Scientist: The target is the integration host factor-like helix-two turn-helix domain-containing protein from Rothia.

Target sequence: MSRSGVLTYRHRYYFFRRWEPFVPLSPLTEQARADAREKALLARTHRQEIKQALTNRELTVRQVLDMIDTDPALAKMPVGQMLRALPGIGAVRATKIISELEIAPTRRLGGLGVHQRRKMVEYFNRHTRYFDRARRVKKDN

Starting minibinder sequence: MSEEEMKEKAELFIKLLAYILEIKSAIFIQNFLMKRVAEAFKDTPYGEKLRELYERLKAAKTDEERKAIIEEAIAYLEEVLAA

Predicted structure:
């Protein structure tokens, strides 16, 4: 809940970047810890929403990769986690894809180089297009 | 959905909408998140307005217009918390 009683989202933005006071006191230290926990929760929730979008075919791998330079929560998502969100890709297949693309098993999206991002997009263009064309789902399905 | 569940979702979505504004999220993410908000509340008294905001967001032509619509959605969800 907002600490100062200010309800505008603009105040909450600056709060997350740098909590409003810069005085290190006991109550302010506890507020800083609470703010850090809240920021972590938001990052996890945001990643969950993106994974749901991948599952529902509302976002593509390319779109997710295109935003990692501006979205720090997504940059921290493990590659395997993103892959397992895609329809038809479970843990075994995700592991095989990571190995095939020569990506470290624990790599996060933000750690992908330009070459690895390109190879990943190309991989899904070759494979997902074939499967997605046959199984494309309309809005309400 | 219970009143408690509605308020929990409203609080969460307010924070998520504020987050994507802060990072200047891509348009497709803005549309996706607003779609999720509208879907979450579709069977509540708040669903019609949130769906309207989503449709206006999809039709928006400028970043300032999109920001204003998301800010309006946040304000409306704050009314859910106050109810």
């Amino acid at each position: 809940m907002s600490r100062s009683g200010v309800l505008t989202y603009r105040h909450r933005y600056y709060f997350f970047r740098r909590w409003e006071p810069f005085v290190p006191l006991s109550p302010l230290t506890e507020q800083a810890r609470a703010d850090a926990r809240e920021k972590a929760l938001l990052a996890r929730t945001h990643r969950q929403e993106i994974k749901q979008a991948l599952t529902n075919r509302e976002l593509t791998v390319r779109q997710v990769l295109d935003m990692i330079d501006t979205d720090p929560a997504l940059a921290k998502m493990p590659v395997g986690q993103m892959l397992r969100a895609l329809p038809g890709i479970g843990a075994v297949r995700a592991t095989k894809i990571i190995s095939e693309l020569e990506i470290a098993p624990t790599r996060r999206l933000g750690g992908l180089g330009v070459h690895q991002r390109r190879k990943m997009v190309e991989y899904f263009n070759r494979h997902t297009r074939y499967f997605d064309r046959a199984r494309r789902v309309k809005k309400d399905n | 959905m219970s009143e408690e569940e509605m308020k929990e979702k409203a609080e969460l979505f307010i924070k998520l909408l504020a987050y994507i504004l802060e990072i200047k999220s891509a348009i497709f993410i803005q549309n996706f998140l607003m779609k999720r908000v509208a879907e979450a509340f579709k069977d509540t008294p708040y669903g019609e307005k949130l769906r309207e905001l989503y449709e206006r967001l999809k039709a928006a032509k400028t970043d300032e217009e999109r920001k204003a619509i998301i800010e309006e959605a946040i304000a409306y969800l704050e009314e859910v918390l106050a109810a």

Colleague: All structures and binding effects here are computed predictions, not laboratory measurements.

Scientist: In helix 2, binder Phe32 rests against target Glu49, Ala53 and Glu58. Does F32M weaken or strengthen the association?

Colleague: Neither, by prediction, so the starting design remains the current lead. Methionine keeps Glu49 and Ala53, and binder Ile29 gains target Ile50, but helix 1 loses contacts with target His46 and Asp71. The changes may offset each other.

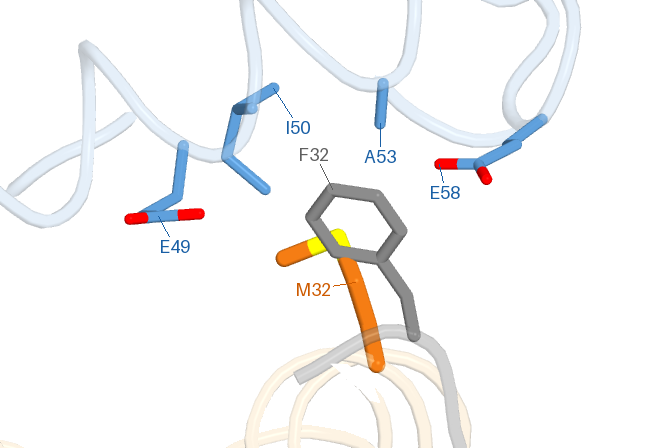
F32M is shown with the old side chain gray, the new one orange, and target Glu49, Ile50, Ala53 and Glu58 blue. Each close-up shows one of several predicted models, with close polar atoms joined by dashes; the description keeps to bonds found in a majority of the models.

Scientist: Binder Phe28, also in helix 2, touches target Leu59, Gln63 and Met67. Which way does F28E shift affinity?

Colleague: Neither way; predicted affinity is about the same. Glutamate keeps only Gln63, adding a hydrogen bond to it, while the binder repositions and its Ile29 meets target Ile50. Those gains may compensate for the missing ring.

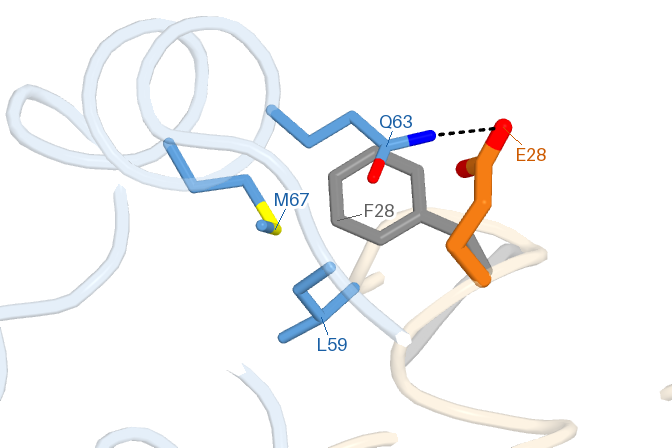
F28E is shown with target Leu59, Gln63 and Met67.

Scientist: In helix 1, binder Tyr19 lies against target His46 and hydrogen-bonds to Asp71. Is binding lost with Y19M?

Colleague: Yes, predicted binding declines. This candidate has no reliable placement, so its contacts are unknown. Methionine lacks both the ring and the hydroxyl, and either could matter.

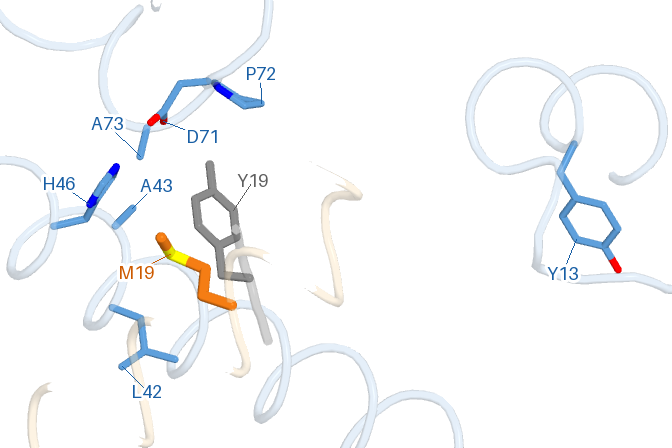
Y19M is shown with target Tyr13, Leu42, Ala43, His46, Asp71, Pro72 and Ala73.

Scientist: Does Y19P, replacing that same partner of target His46 and Asp71, weaken or strengthen the association?

Colleague: It is predicted to weaken it, and the bound arrangement is again uncertain. Proline removes tyrosine's chemistry and, having no backbone amide hydrogen, may also disturb helix 1.

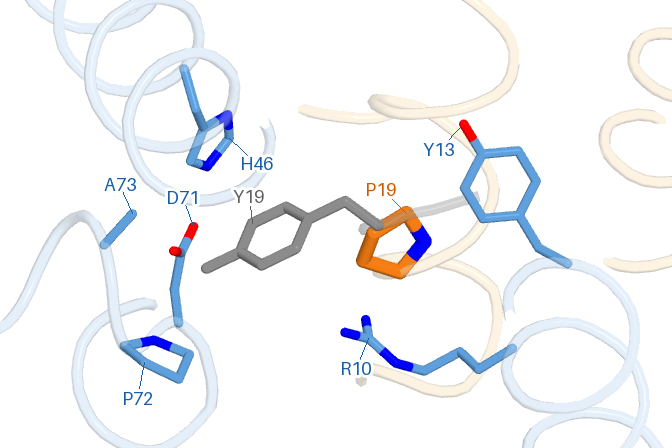
Y19P is shown with target Arg10, Tyr13, His46, Asp71, Pro72 and Ala73.

Scientist: Binder Ile29 in helix 2 contacts target Leu59 and Met67. In which direction does I29M move affinity?

Colleague: Upward; predicted affinity rises, and this becomes the current lead. Methionine keeps Met67 and trades Leu59 for target His46 and Ile50, while binder Tyr19 settles against target Asp71. A longer, flexible side chain probably reaches this largely nonpolar patch more easily.

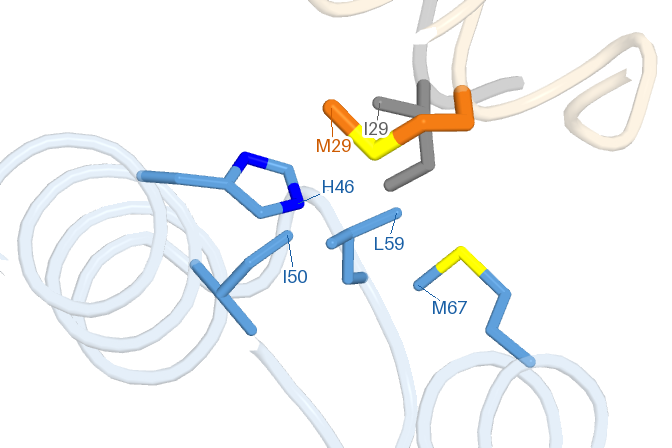
I29M is shown with target His46, Ile50, Leu59 and Met67.

Scientist: In that lead, binder Leu16 in helix 1 touches target Leu42 and His46. Is binding lost with L16F?

Colleague: Yes, it is expected to decline. The ring adds target Thr45 and Glu49, but binder Tyr19 no longer rests against target Asp71, binder Phe32 leaves Glu49, and binder Lys35 loses its salt bridge to target Glu58. Extra bulk seems to buy local contact at the expense of both helices' fit.

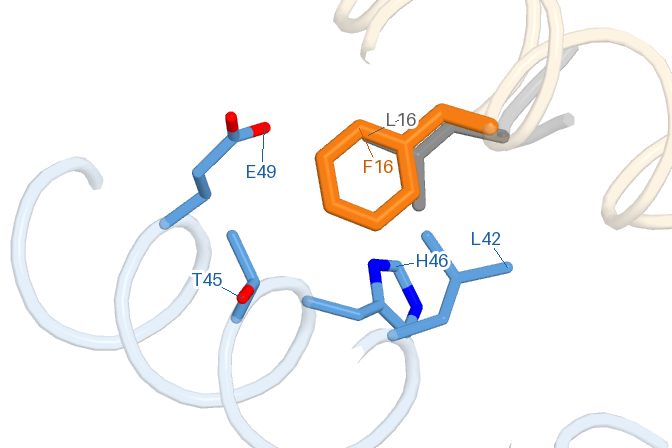
L16F is shown with target Leu42, Thr45, His46 and Glu49.

Scientist: Binder Tyr19 now touches target His46 and Asp71, hydrogen-bonding to Asp71 and the Ala73 backbone. Does Y19K weaken or strengthen the association?

Colleague: It weakens it greatly in the predictions, which give no trustworthy placement. Lysine could in principle pair with aspartate, but a flexible charged chain apparently cannot replace a hydroxyl held on a rigid ring.

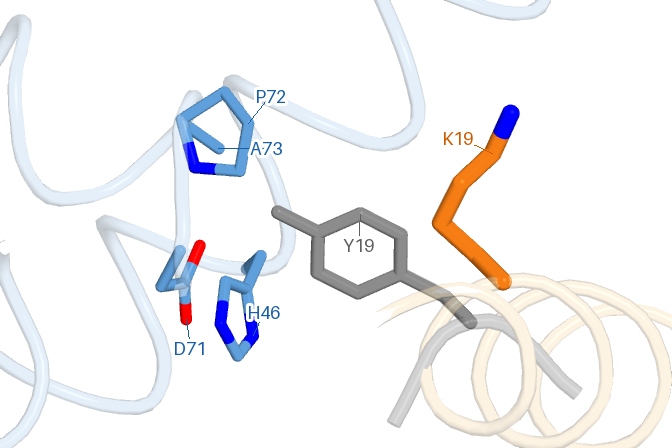
Y19K is shown with target His46, Asp71, Pro72 and Ala73.

Scientist: Binder Phe32 still meets target Glu49, Ala53 and Glu58. Which way does F32V shift affinity?

Colleague: Sharply upward, by prediction, so F32V joins I29M in the current lead. Valine sits against target Glu58 and Leu59. Since the long methionine makes little difference here, a compact nonpolar group may be what lets helix 2 seat better.

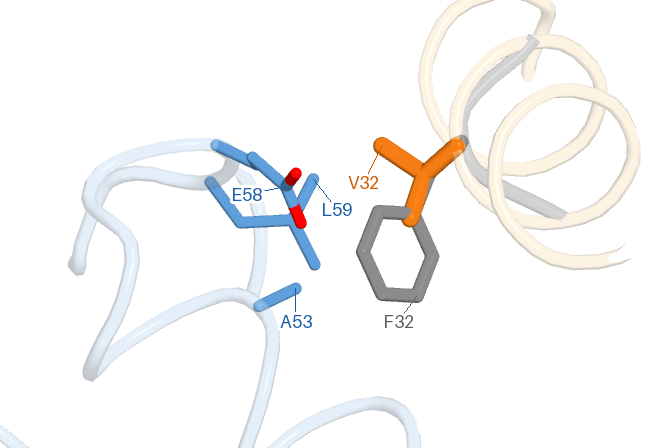
F32V is shown with target Ala53, Glu58 and Leu59, with the old binder superimposed on the new pose.

Scientist: Is binding lost with V32K, replacing the binder valine beside target Glu58 and Leu59?

Colleague: Yes, predicted binding falls steeply. Lysine forms salt bridges with target Glu49 and Glu58, and the binder shifts. Its Tyr19 gains target Leu42 and Ala43, and its Glu22 pairs with target Lys39. However, Tyr19 loses its hydrogen bond to target Asp71, and binder Leu12 and Leu16 leave target Thr45 and His46, respectively. The new charge pairs apparently cannot repay the disruption along helix 1.

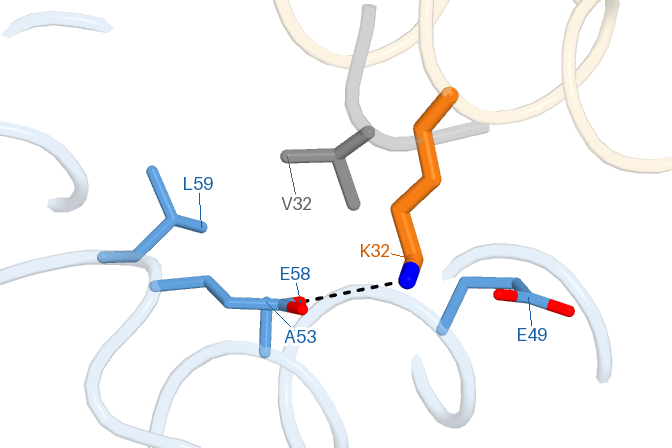
V32K is shown with target Glu49, Ala53, Glu58 and Leu59.

Scientist: Binder Ile20 in helix 1 only grazes target His46. Does I20Q weaken or strengthen the association?

Colleague: It strengthens the modelled association, and the current lead takes on this swap too. Glutamine also just brushes His46, so the contacts don't explain the gain. A polar group may simply suit the edge of the interface.

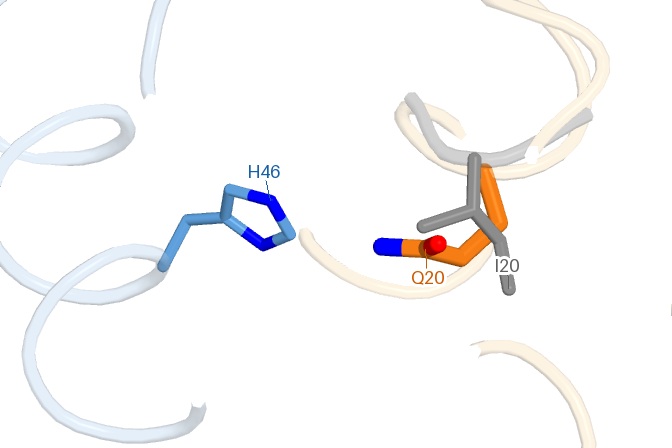
I20Q is shown with target His46.

Scientist: Binder Phe28 still covers target Leu59, Gln63 and Met67. Where does F28I send affinity?

Colleague: In neither direction; computed affinity holds about level, and phenylalanine stays. Isoleucine touches only Leu59. Together with the glutamate candidate, this suggests that the ring's broader coverage is dispensable.

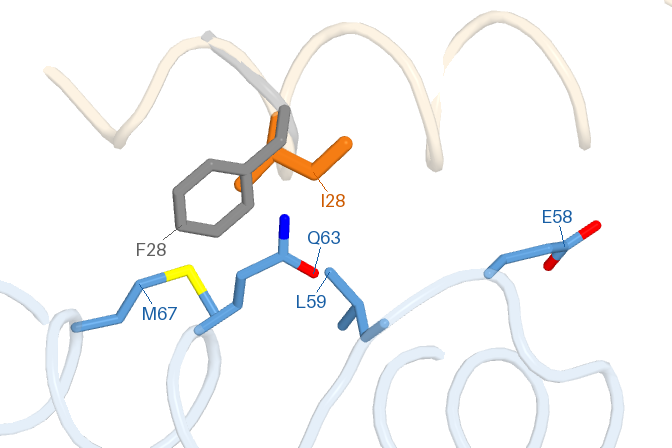
F28I is shown with target Glu58, Leu59, Gln63 and Met67.

Scientist: Binder Ile23 in helix 1 leans on target Asp71. Is binding lost with I23V?

Colleague: Yes, predicted binding declines. Valine loses that contact and only skims target Thr70 and Pro72. With one carbon fewer, it is probably too short to fill the space beside this target loop.

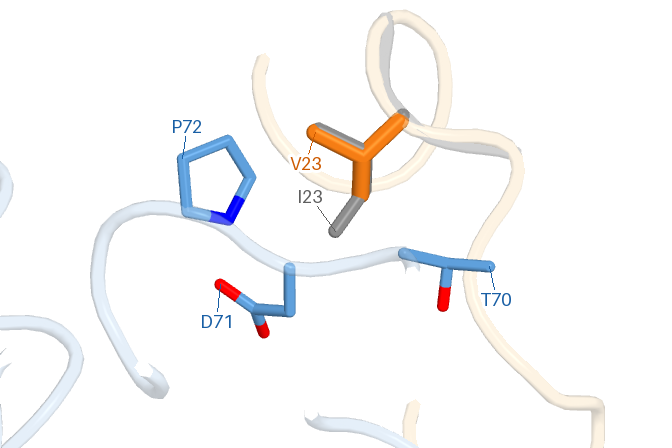
I23V is shown with target Thr70, Asp71 and Pro72.

Scientist: Binder Ala68 in helix 4 has no consistent contact with the target. Does A68K weaken or strengthen the association?

Colleague: It is predicted to do neither, and the swap is not kept. Lysine finds no lasting partner on the target either, presumably because it lies away from the interface.

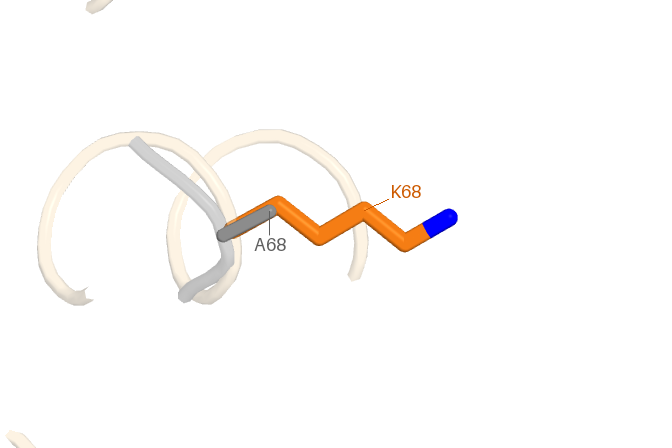
A68K is shown, with no target residue near enough to draw.

Scientist: Back at binder Ile23, against target Asp71, which way does I23L move affinity?

Colleague: Downward; predicted affinity drops a long way. Leucine still touches Asp71, but binder Tyr19 stops resting against it, loses its hydrogen bond to the target's Ala73 backbone, and picks up target Leu42. Moving the side chain's branch point seems to dislodge the tyrosine one helical turn away.

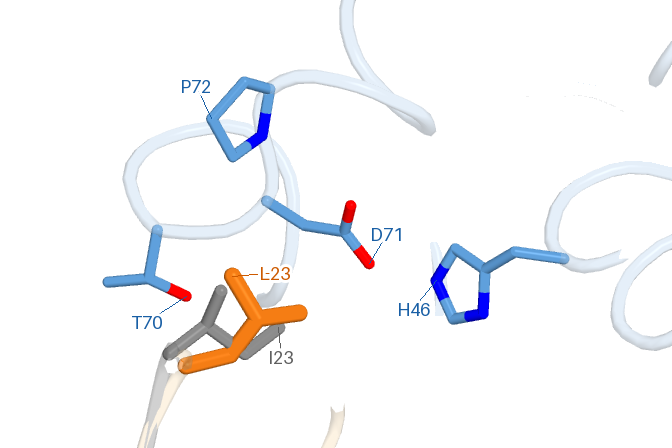
I23L is shown with target His46, Thr70, Asp71 and Pro72.

Scientist: Binder Arg36 in helix 2 forms salt bridges with target Glu49 and Glu58 and touches Gln52. Is binding lost with R36H?

Colleague: No, predicted binding is preserved, though the current lead keeps arginine. Histidine hydrogen-bonds to both glutamates and touches target Gln52 and Ala53. Binder Leu33 gains target Glu49, while binder Leu12 loses target Thr45. Hydrogen bonds can apparently stand in for the salt bridges.

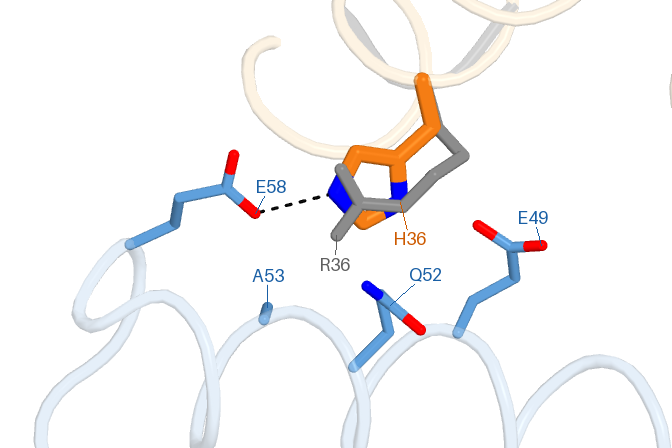
R36H is shown with target Glu49, Gln52, Ala53 and Glu58, with the old binder superimposed on the new pose.

Scientist: Binder Tyr19 lies against target His46, Asp71 and Ala73, hydrogen-bonding to Asp71 and the Ala73 backbone. Does Y19F weaken or strengthen the association?

Colleague: It weakens it severely, by prediction. Those hydrogen bonds vanish and the binder moves, leaving the ring against target Leu42, Ala43, His46 and Ala73. Binder Gln20 gains a hydrogen bond to His46, but binder Leu12, Leu16 and Ile23 lose target Thr45, His46 and Asp71, respectively. Only the hydroxyl is removed, so it likely holds helix 1 in position.

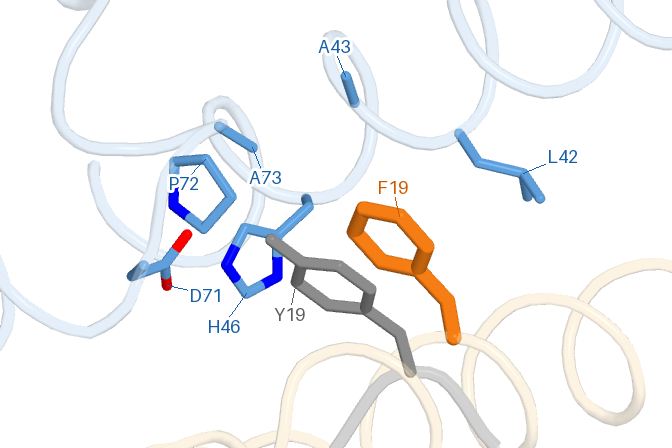
Y19F is shown with target Leu42, Ala43, His46, Asp71, Pro72 and Ala73.

Scientist: Binder Leu12 in helix 1 touches target Thr45. In which direction does L12F shift affinity?

Colleague: Downward; expected affinity is much lower. Phenylalanine keeps Thr45, and binder Gln20 gains a hydrogen bond to target His46. But binder Leu16 leaves target Leu42, and binder Tyr19 loses its hold on target Asp71, hydrogen bond included. The larger ring may lever the helix out of its best fit.

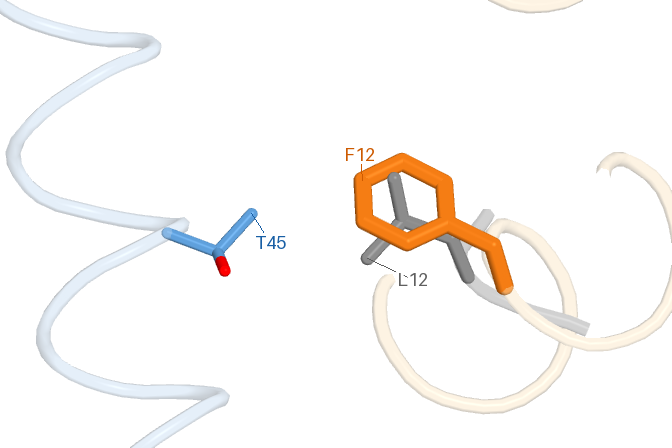
L12F is shown with target Thr45.

Scientist: Is binding lost with R36P, replacing the binder arginine that bridges target Glu49 and Glu58 and touches Gln52?

Colleague: Yes, predicted binding declines drastically, and no dependable bound structure emerges. Unlike arginine or histidine, proline cannot donate hydrogen bonds to the glutamates, and it may also kink helix 2.

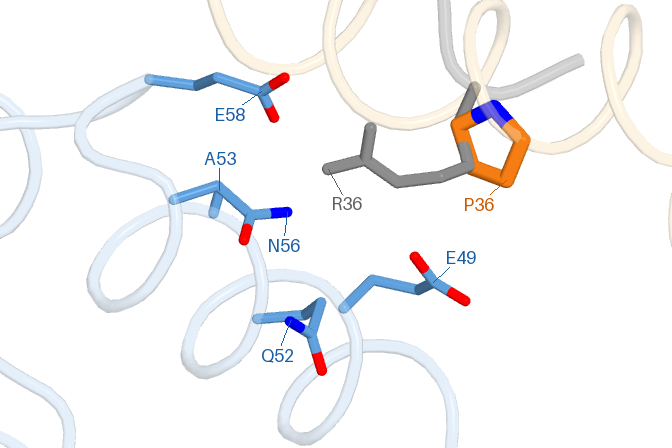
R36P is shown with target Glu49, Gln52, Ala53, Asn56 and Glu58.

Scientist: Which candidate is best overall?

Colleague: The one carrying I29M, F32V and I20Q. It is predicted to bind far better than the start, and its interface is modelled with confidence.

Its sequence is: MSEEEMKEKAELFIKLLAYQLEIKSAIFMQNVLMKRVAEAFKDTPYGEKLRELYERLKAAKTDEERKAIIEEAIAYLEEVLAA

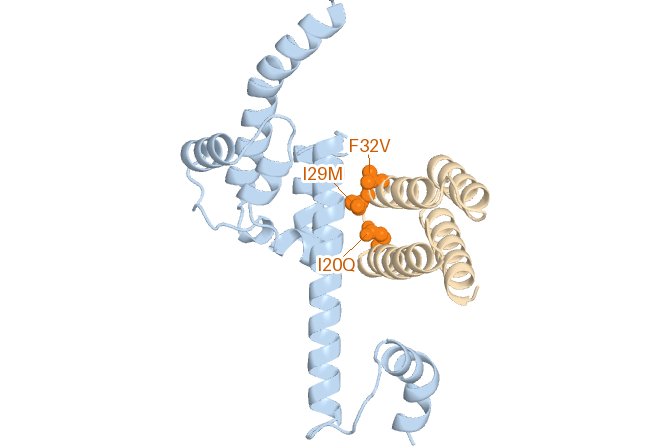
The whole final complex is shown with the target pale blue, the binder pale orange, and the side chains changed by I20Q, I29M and F32V as orange spheres.

Scientist: So what does this target want from a binder?

Colleague: The predictions favor two helices sharing the interface. On binder helix 1, they want Tyr19, its ring against target His46 and its hydroxyl bonded to target Asp71 and the Ala73 backbone. Every replacement tried there fares worse. Around it they favor closely fitted aliphatic side chains: binder Ile23 against target Asp71, and binder Leu12 and Leu16 along the target helix bearing Leu42, Thr45 and His46. Glutamine is preferred to isoleucine at binder position 20, for unclear reasons.

On binder helix 2, they favor flexible, nonpolar Met29 against target Ile50 and Met67, compact Val32 against target Leu59, and a hydrogen-bond donor, arginine or histidine, at position 36 for target Glu49 and Glu58. Binder Lys15 and Lys35 form salt bridges with target Glu38 and Glu58, respectively, though no swap tests them. Binder positions 28 and 68 tolerate the swaps tried.

The predictions argue against phenylalanine at binder position 12 or 16, valine or leucine at 23, lysine at 32, and proline at 19 or 36. Above all, they favor keeping the tyrosine seated against the target's loop over collecting new contacts elsewhere.